The starting design was a 66-residue minibinder of four helices, modelled against 5-hydroxyisourate hydrolase from Gammaproteobacteria. All structures and binding effects described here were computed, and would need to be confirmed by experiment.

Target sequence: MKIKQALFISLLACSASVFAADTPAKNPLSVHVLNQQTGTPSEGIKVTLDKQEGAKWVKLGEGLTNVDGRISALYPAGKDIEPGNYKVTFETGEYYKAHNQETFFVDVPVVIHVSKSGEHYHVPLLLSPYGYSTYRGS

Starting design: GSSEEHTEEMAERMKEELRRYLEDPTAEEEEYFAKNPESRAGMRRMLEMLENGEFSEEFLKDFFNG

Co-folded model of the target and the binder:
Amino acid sequence: MKIKQALFISLLACSASVFAADTPAKNPLSVHVLNQQTGTPSEGIKVTLDKQEGAKWVKLGEGLTNVDGRISALYPAGKDIEPGNYKVTFETGEYYKAHNQETFFVDVPVVIHVSKSGEHYHVPLLLSPYGYSTYRGS
Amino acid sequence: GSSEEHTEEMAERMKEELRRYLEDPTAEEEEYFAKNPESRAGMRRMLEMLENGEFSEEFLKDFFNG
């Protein structure tokens, strides 16, 4: 009984964390990936977030694109985004490897400047094995 | 306004990139298409969908702006 209860509590805590990290609306940083080859959203791409602290990059979080090709909440939950430079790294090499496809890019790092807290930032990615584009949202 | 203009501009860039792949591929890209023929067909269909408005304005705005 105690082992089952402890495992249940751990699982619920992990589940709650995952749900909180994926809830929309108030998170200041989102991404969206469209697969240029198929015309569909790209599910299952791991994306990491780092913040520049002096000469170093400090990891803040990570996520996996969902069935719509999105991570709605890439920034740590319950925190407002701080001004600074952020690196959003799309782990596209592992994605293509898992789909038995070759690619030129090991991963796709996108460095953005956040000038103002209290706003929402979005990083769209149009992706193919030999090219990518990103765009500033309005 | 500016959100609609930005979305239209980015959709045009998207189409230009697809046209380049289809009309003027590099040697590496051509080798890739030879190994993955469905990829070229998919890119042609995606370009056609963009040209014909098969991606709704709402979908494109959401993709570019979140």

The binder lay across several target strands and their neighbouring loops. From helix 4, F63 rested on target H32, L34, P124, L125 and L126, while D62 formed a salt bridge with target R70. Helix 1 ran past the target's C-terminal residues, including Y135, and on to its Q36. Helix 2 met the target loop bearing P129 and Y130, and helix 3 covered the target from Q36 to G39. Each new design was built on the best so far, the current lead, and compared with it.

The first design, E28Q/Y32K, altered helix 2. Binder E28 had grazed target Y130, while Y32 had lain against target Q37, P129 and Y130 and hydrogen-bonded to Q37 and Q101. The pair made little predicted difference to complex formation and was not kept. Q28 had no lasting contact, K32 touched only Y130, and binder M14 gained contact with target Y135. The tyrosine's hydrogen bonds therefore seemed dispensable, although compensation was possible.

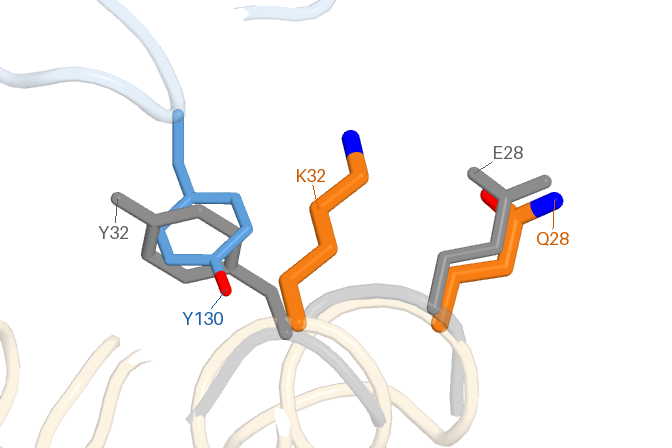
E28Q/Y32K near target Y130, with the old binder overlaid on the new pose, old side chains gray, new ones orange and target residues blue. In every panel, a dashed line is a polar contact in that particular model; the text goes by what most predictions agree on, which may be fewer bonds.

M14W enlarged a helix 1 residue that had touched target L126. It tended to leave predicted binding alone, and the starting design remained the current lead. The tryptophan kept L126, reached target G39 and hydrogen-bonded to the backbone of Q36. Elsewhere, binder M46 gained target Q37 and binder H6 lost target G137. The site apparently had room for an indole, but the added contacts brought no net benefit.

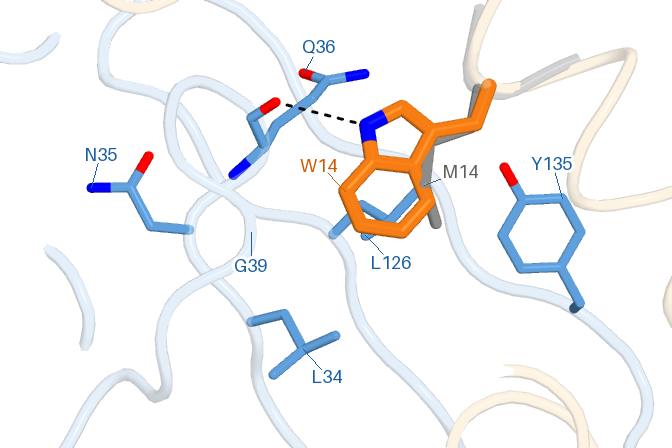
M14W among target Q36, G39, L126 and Y135.

G66Y put a ring on the binder's C-terminal residue, whose backbone had hydrogen-bonded to target H122. With this edit, the predictions showed looser binding, and glycine was retained. The variant could not be placed reliably, so contacts offered no explanation. Glycine may have suited this end because it takes little space and allows unusual backbone angles.

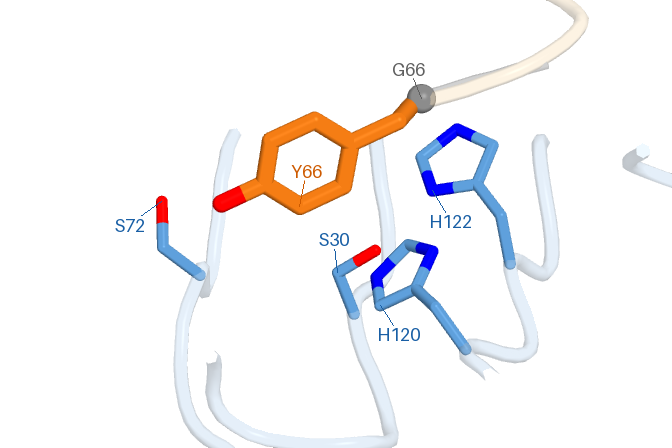
G66Y with target S30, S72, H120 and H122.

M10L exchanged a helix 1 methionine that had rested against target Y135. The edit was predicted to stabilize the complex, and this design became the current lead. Leucine touched the same tyrosine, so the contacts alone did not explain the gain. Being helix-friendly and less flexible than methionine, it may have covered the ring at a smaller cost in lost motion.

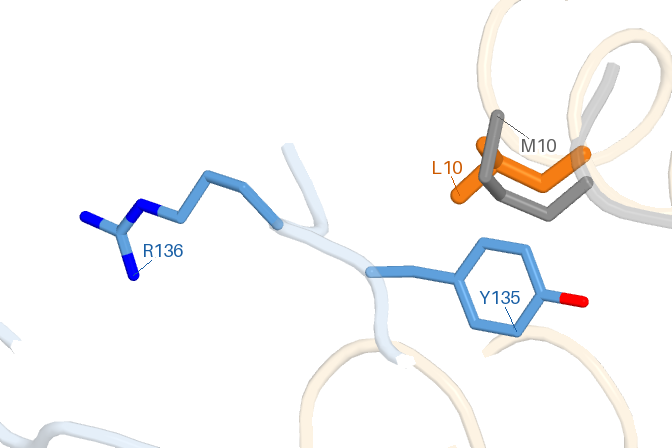
M10L beside target Y135 and R136.

L18T/G42Y changed a helix 1 leucine that had leaned on target Q36 and a helix 3 glycine that had skimmed target Q37 and T38. The modelled interaction suffered badly, and the pair was dropped. No dependable pose emerged. Threonine favors helices less than leucine, and tyrosine might have crowded the target, but the two effects could not be separated.

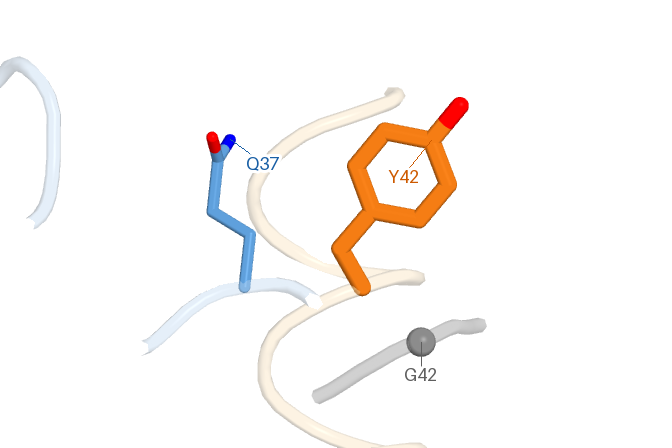
G42Y next to target Q37.

In L10F/G66T, the replaced leucine had contacted target Y135, and the glycine backbone had hydrogen-bonded to target K26 and H122. The resulting interface was predicted to be far less stable, and the current lead stood. The binder's position was uncertain. The loss agreed with a preference for glycine at position 66, though phenylalanine might also have been too bulky beside Y135.

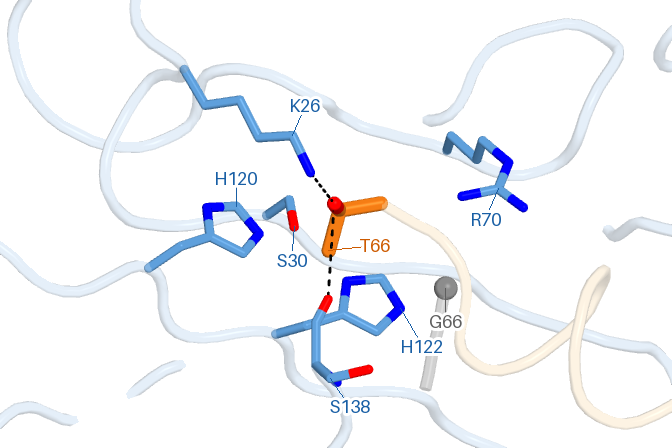
G66T with target K26, H120, H122 and S138.

F63M replaced the helix 4 ring that, in the current lead, sat on target H32, L34, P124, L125, L126 and Y135, with its backbone hydrogen-bonded to H122. The computed consequence for complex formation was a large loss, so F63 stayed. The variant had no trustworthy placement. Hydrophobicity alone seemed insufficient, probably because a flexible chain could not fill this patch as a broad, rigid ring did.

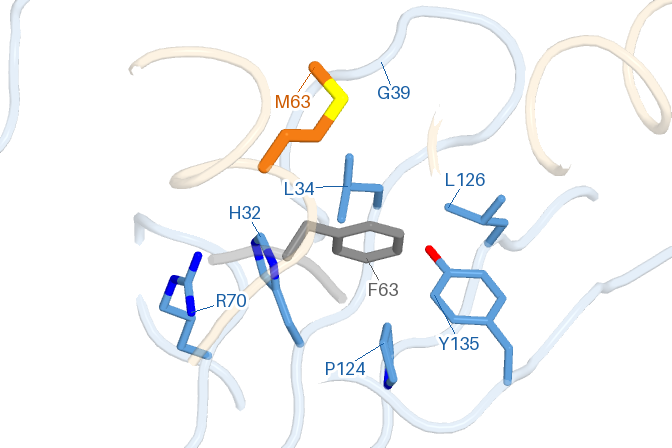
F63M among target H32, L34, P124, L126 and Y135.

F63S offered the same target patch a small, polar side chain in place of the ring. It greatly worsened predicted binding and was discarded. Again the binding geometry was unresolved. Serine would presumably leave the target's leucines and proline uncovered, and together the two edits pointed to F63 as an anchor.

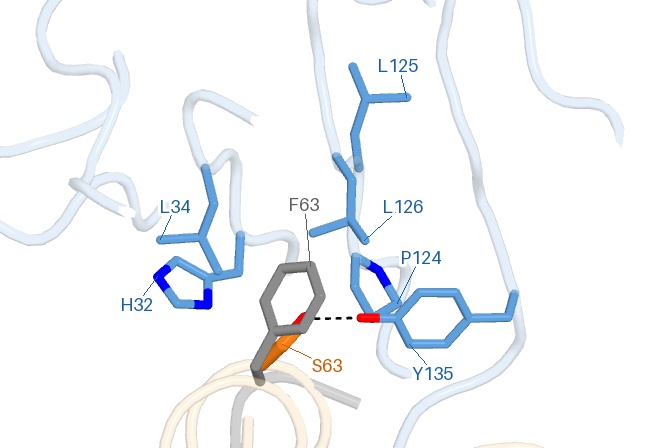
F63S facing target H32, L34, P124, L125 and L126.

F55I altered the binder loop before helix 4, where phenylalanine had lain against target G39. Once it was introduced, modelled binding loosened, and the current lead was unchanged. Isoleucine made no persistent contact with the target. A glycine leaves its backbone open to a flat ring, and the shorter, branched replacement probably could not reach that surface.

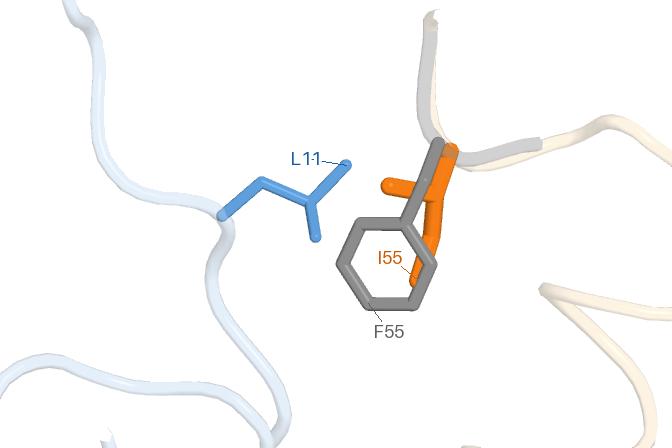
F55I and target L11, with the old binder superimposed on the new pose.

E28W/G66L replaced a glutamate that now rested on target Y130, along with the glycine whose backbone bonded to target K26 and H122. The pair strongly destabilized the computed complex and was not carried forward. No reliable contacts could be read. Every replacement of G66 had accompanied a loss, but the tryptophan could have contributed here too.

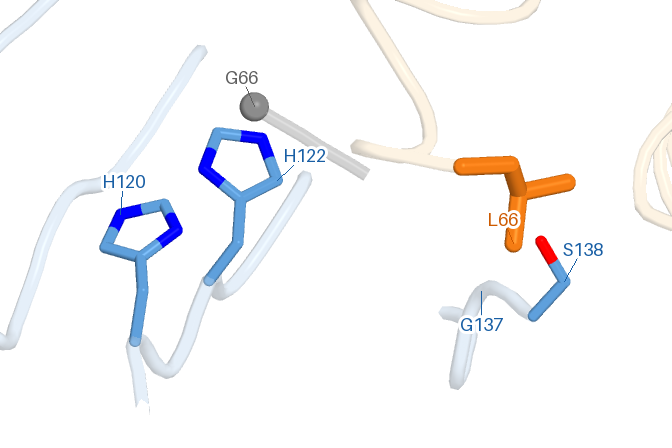
G66L near target H120, H122, G137 and S138, with the variant overlaid on the earlier pose.

Y21Q/F64H exchanged two binder aromatics, Y21 against target Q36 and F64 against target Y135. The predicted interaction suffered severely, and the design was set aside. Its arrangement on the target remained in doubt. The more polar histidine may have been a poor partner for Y135, though this design could not assign the loss to either edit.

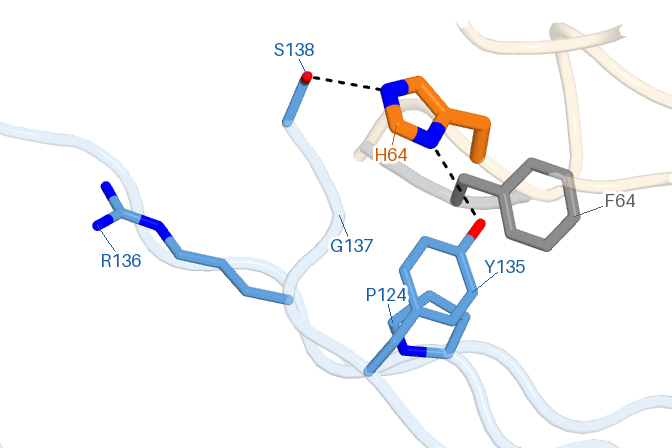
F64H beside target P124, Y135 and R136.

N65L changed a helix 4 asparagine that had touched target G137 and hydrogen-bonded to both the backbone and side chain of S138. The modelled interface was less stable afterwards, so asparagine was kept. Leucine retained only the G137 contact, while binder R13 and F63 lost target Y135 and binder M43 lost target Q37. The amide's hydrogen bonds, which a leucine side chain cannot make, probably helped hold the target's tail in place.

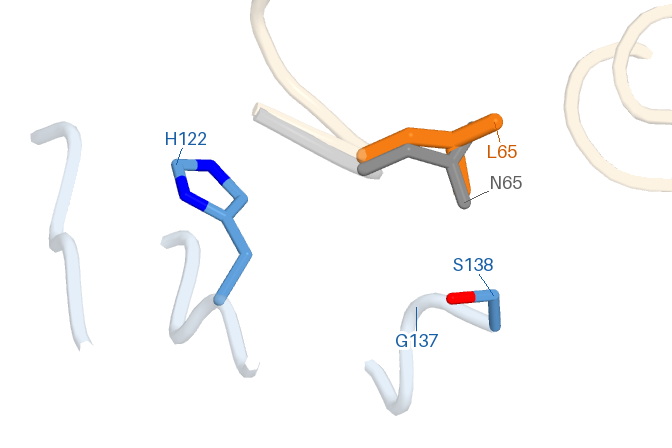
N65L with target H122, G137 and S138.

Y21N shortened the helix 1 residue that had lain against target Q36. Its predicted effect on complex formation was a loss, and it was not adopted. Asparagine only brushed Q36, and binder R13 and F63 again lost contact with target Y135. The side chain was probably too short to engage the target from this point on the helix.

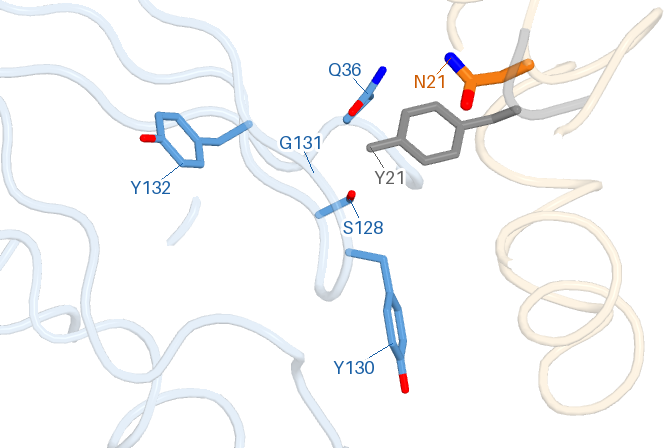
Y21N near target Q36, S128, Y130 and G131.

E28W/G42Y placed large aromatics where binder E28 had touched target Y130 and binder G42 had lightly met target Q37 and T38. The combination sharply worsened expected binding and left the current lead in place. No convincing pose was found. Crowding was a plausible cause, but although each edit had appeared in another unfavorable pair, neither had been tested alone.

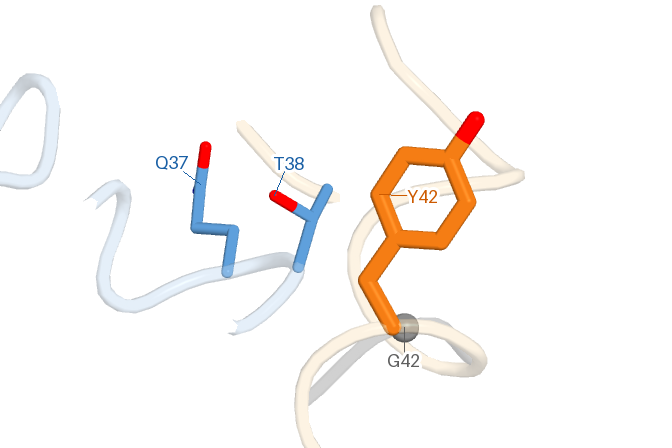
G42Y beside target Q37 and T38, with the variant superimposed on the earlier pose.

K35H/S39Q changed a helix 2 lysine with no regular target contact and a helix 3 serine that, in the current lead, only grazed target Q37. With both introduced, binding was predicted to be looser, and neither was kept. H35 remained unengaged, and Q39 made only glancing contact with target Q37, S128 and P129. These contacts did not account for the decline.

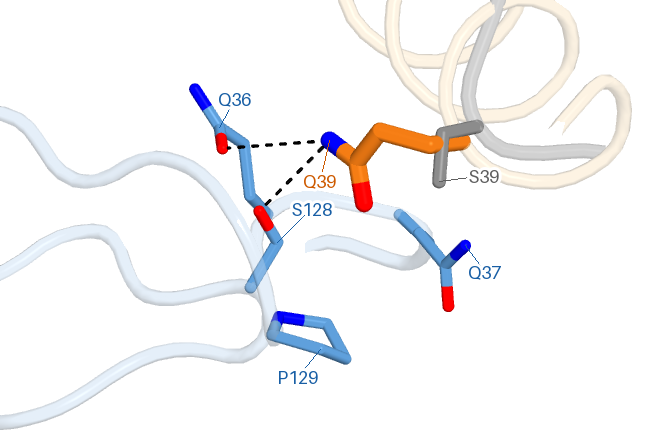
S39Q near target Q37, S128 and P129, with the old binder overlaid on the new pose.

S3E/M46F replaced a helix 1 serine hydrogen-bonded to target S138 and a helix 3 methionine lying over target Q36, T38 and G39. The pair was predicted to stabilize the complex greatly, and both edits entered the current lead. E3 touched S138 without the hydrogen bond, while F46 kept the methionine's partners and also reached target L126. A rigid ring filling the space between G39 and L126 was a plausible explanation, but its share could not be separated from that of glutamate, which often stabilizes the start of a helix.

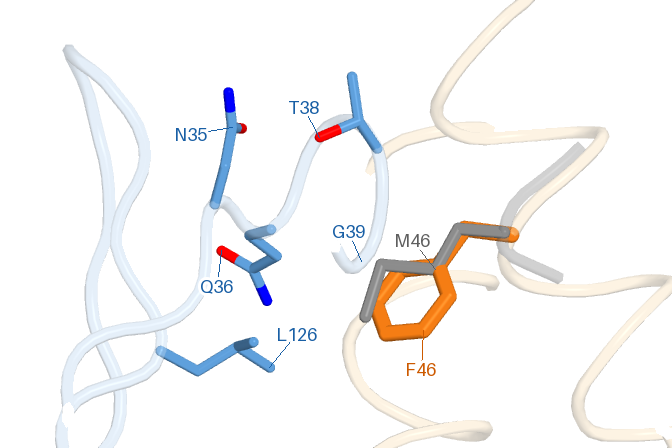
M46F among target Q36, T38, G39 and L126.

Y21Q/E57F altered the tyrosine now resting on target Q36 and G131, together with a helix 4 glutamate that had no sustained target contact. The computed interaction benefited, and this design became the current lead. Q21 hydrogen-bonded to target Q36 and Y130, whereas F57 found no regular partner. Binder E17 lost its hydrogen bonds to target S133 and Y135, and binder Y32 lost its bond to target Q37. Glutamine, a carbon longer than asparagine, may have supplied the reach that N21 lacked, though an indirect effect of F57 was possible. The result also cast suspicion on F64H in the earlier pairing, albeit in a different background.

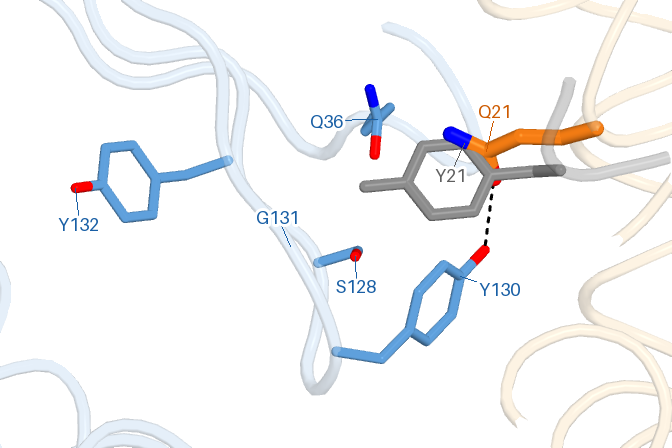
Y21Q with target Q36, S128, Y130 and G131.

Y32F removed the hydroxyl from a helix 2 residue that had contacted target Q37, P129 and Y130 and hydrogen-bonded to Q101. The interface after this edit was modelled as more stable, and the edit was kept. F32 stayed on P129 and Y130, binder Q21 settled against Y130, and binder S39 lost a hydrogen bond to target Q37. As E28Q/Y32K had hinted, the hydroxyl seemed unnecessary. Phenylalanine may have preserved the ring's packing while avoiding the cost of stripping water from a polar group.

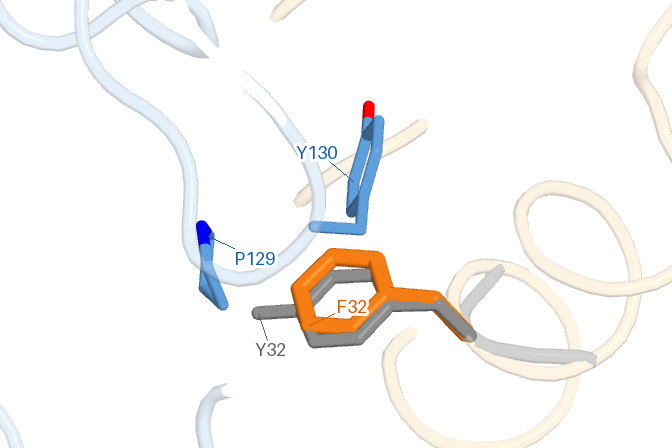
Y32F against target P129 and Y130, with the old binder superimposed on the new pose.

The best design overall thus carried S3E/M10L/Y21Q/Y32F/M46F/E57F. It was predicted to bind far better than the starting design, and its interface was modelled with confidence.

Final design: GSEEEHTEELAERMKEELRRQLEDPTAEEEEFFAKNPESRAGMRRFLEMLENGEFSFEFLKDFFNG

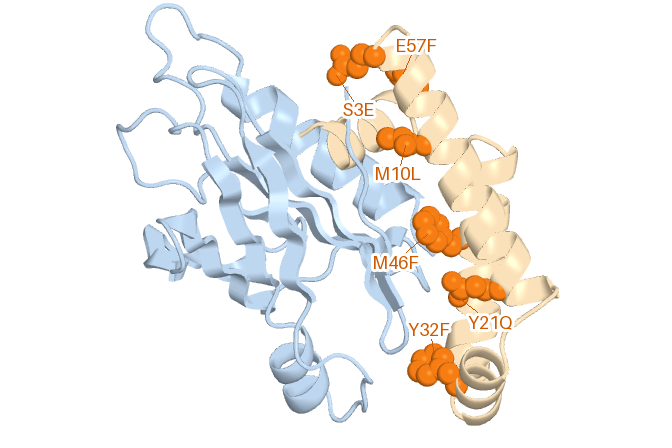
The final complex, with the target pale blue, the binder pale orange and side chains that differ from the start as orange spheres.

Taken together, the predictions favored a binder that covered the target's strands and adjoining loops with well-fitted nonpolar side chains. The clearest requirement was phenylalanine at binder position 63, over target H32, L34 and P124 to L126. Single edits also supported leucine at 10 against target Y135, phenylalanine at 32 against target P129 and Y130, and phenylalanine over isoleucine at 55. Phenylalanine at 46, over target Q36, T38 and G39, was favored in company with binder E3.

Around this core, the predictions favored polar residues able to reach their partners: asparagine at 65 for target S138 and, alongside binder F57, glutamine at 21 for target Y130. The salt bridge from binder D62 to target R70 persisted but was never tested. Glycine remained preferable at 66, even though it made no steady contact in the final model. The predictions argued against removing the ring at 63, shortening 21 to asparagine, placing leucine at 65 or adding a side chain at 66. With less certainty, since these edits came only in pairs, they also disfavored large aromatics at 10, 28 and 42 and more polar residues at 18 and 64.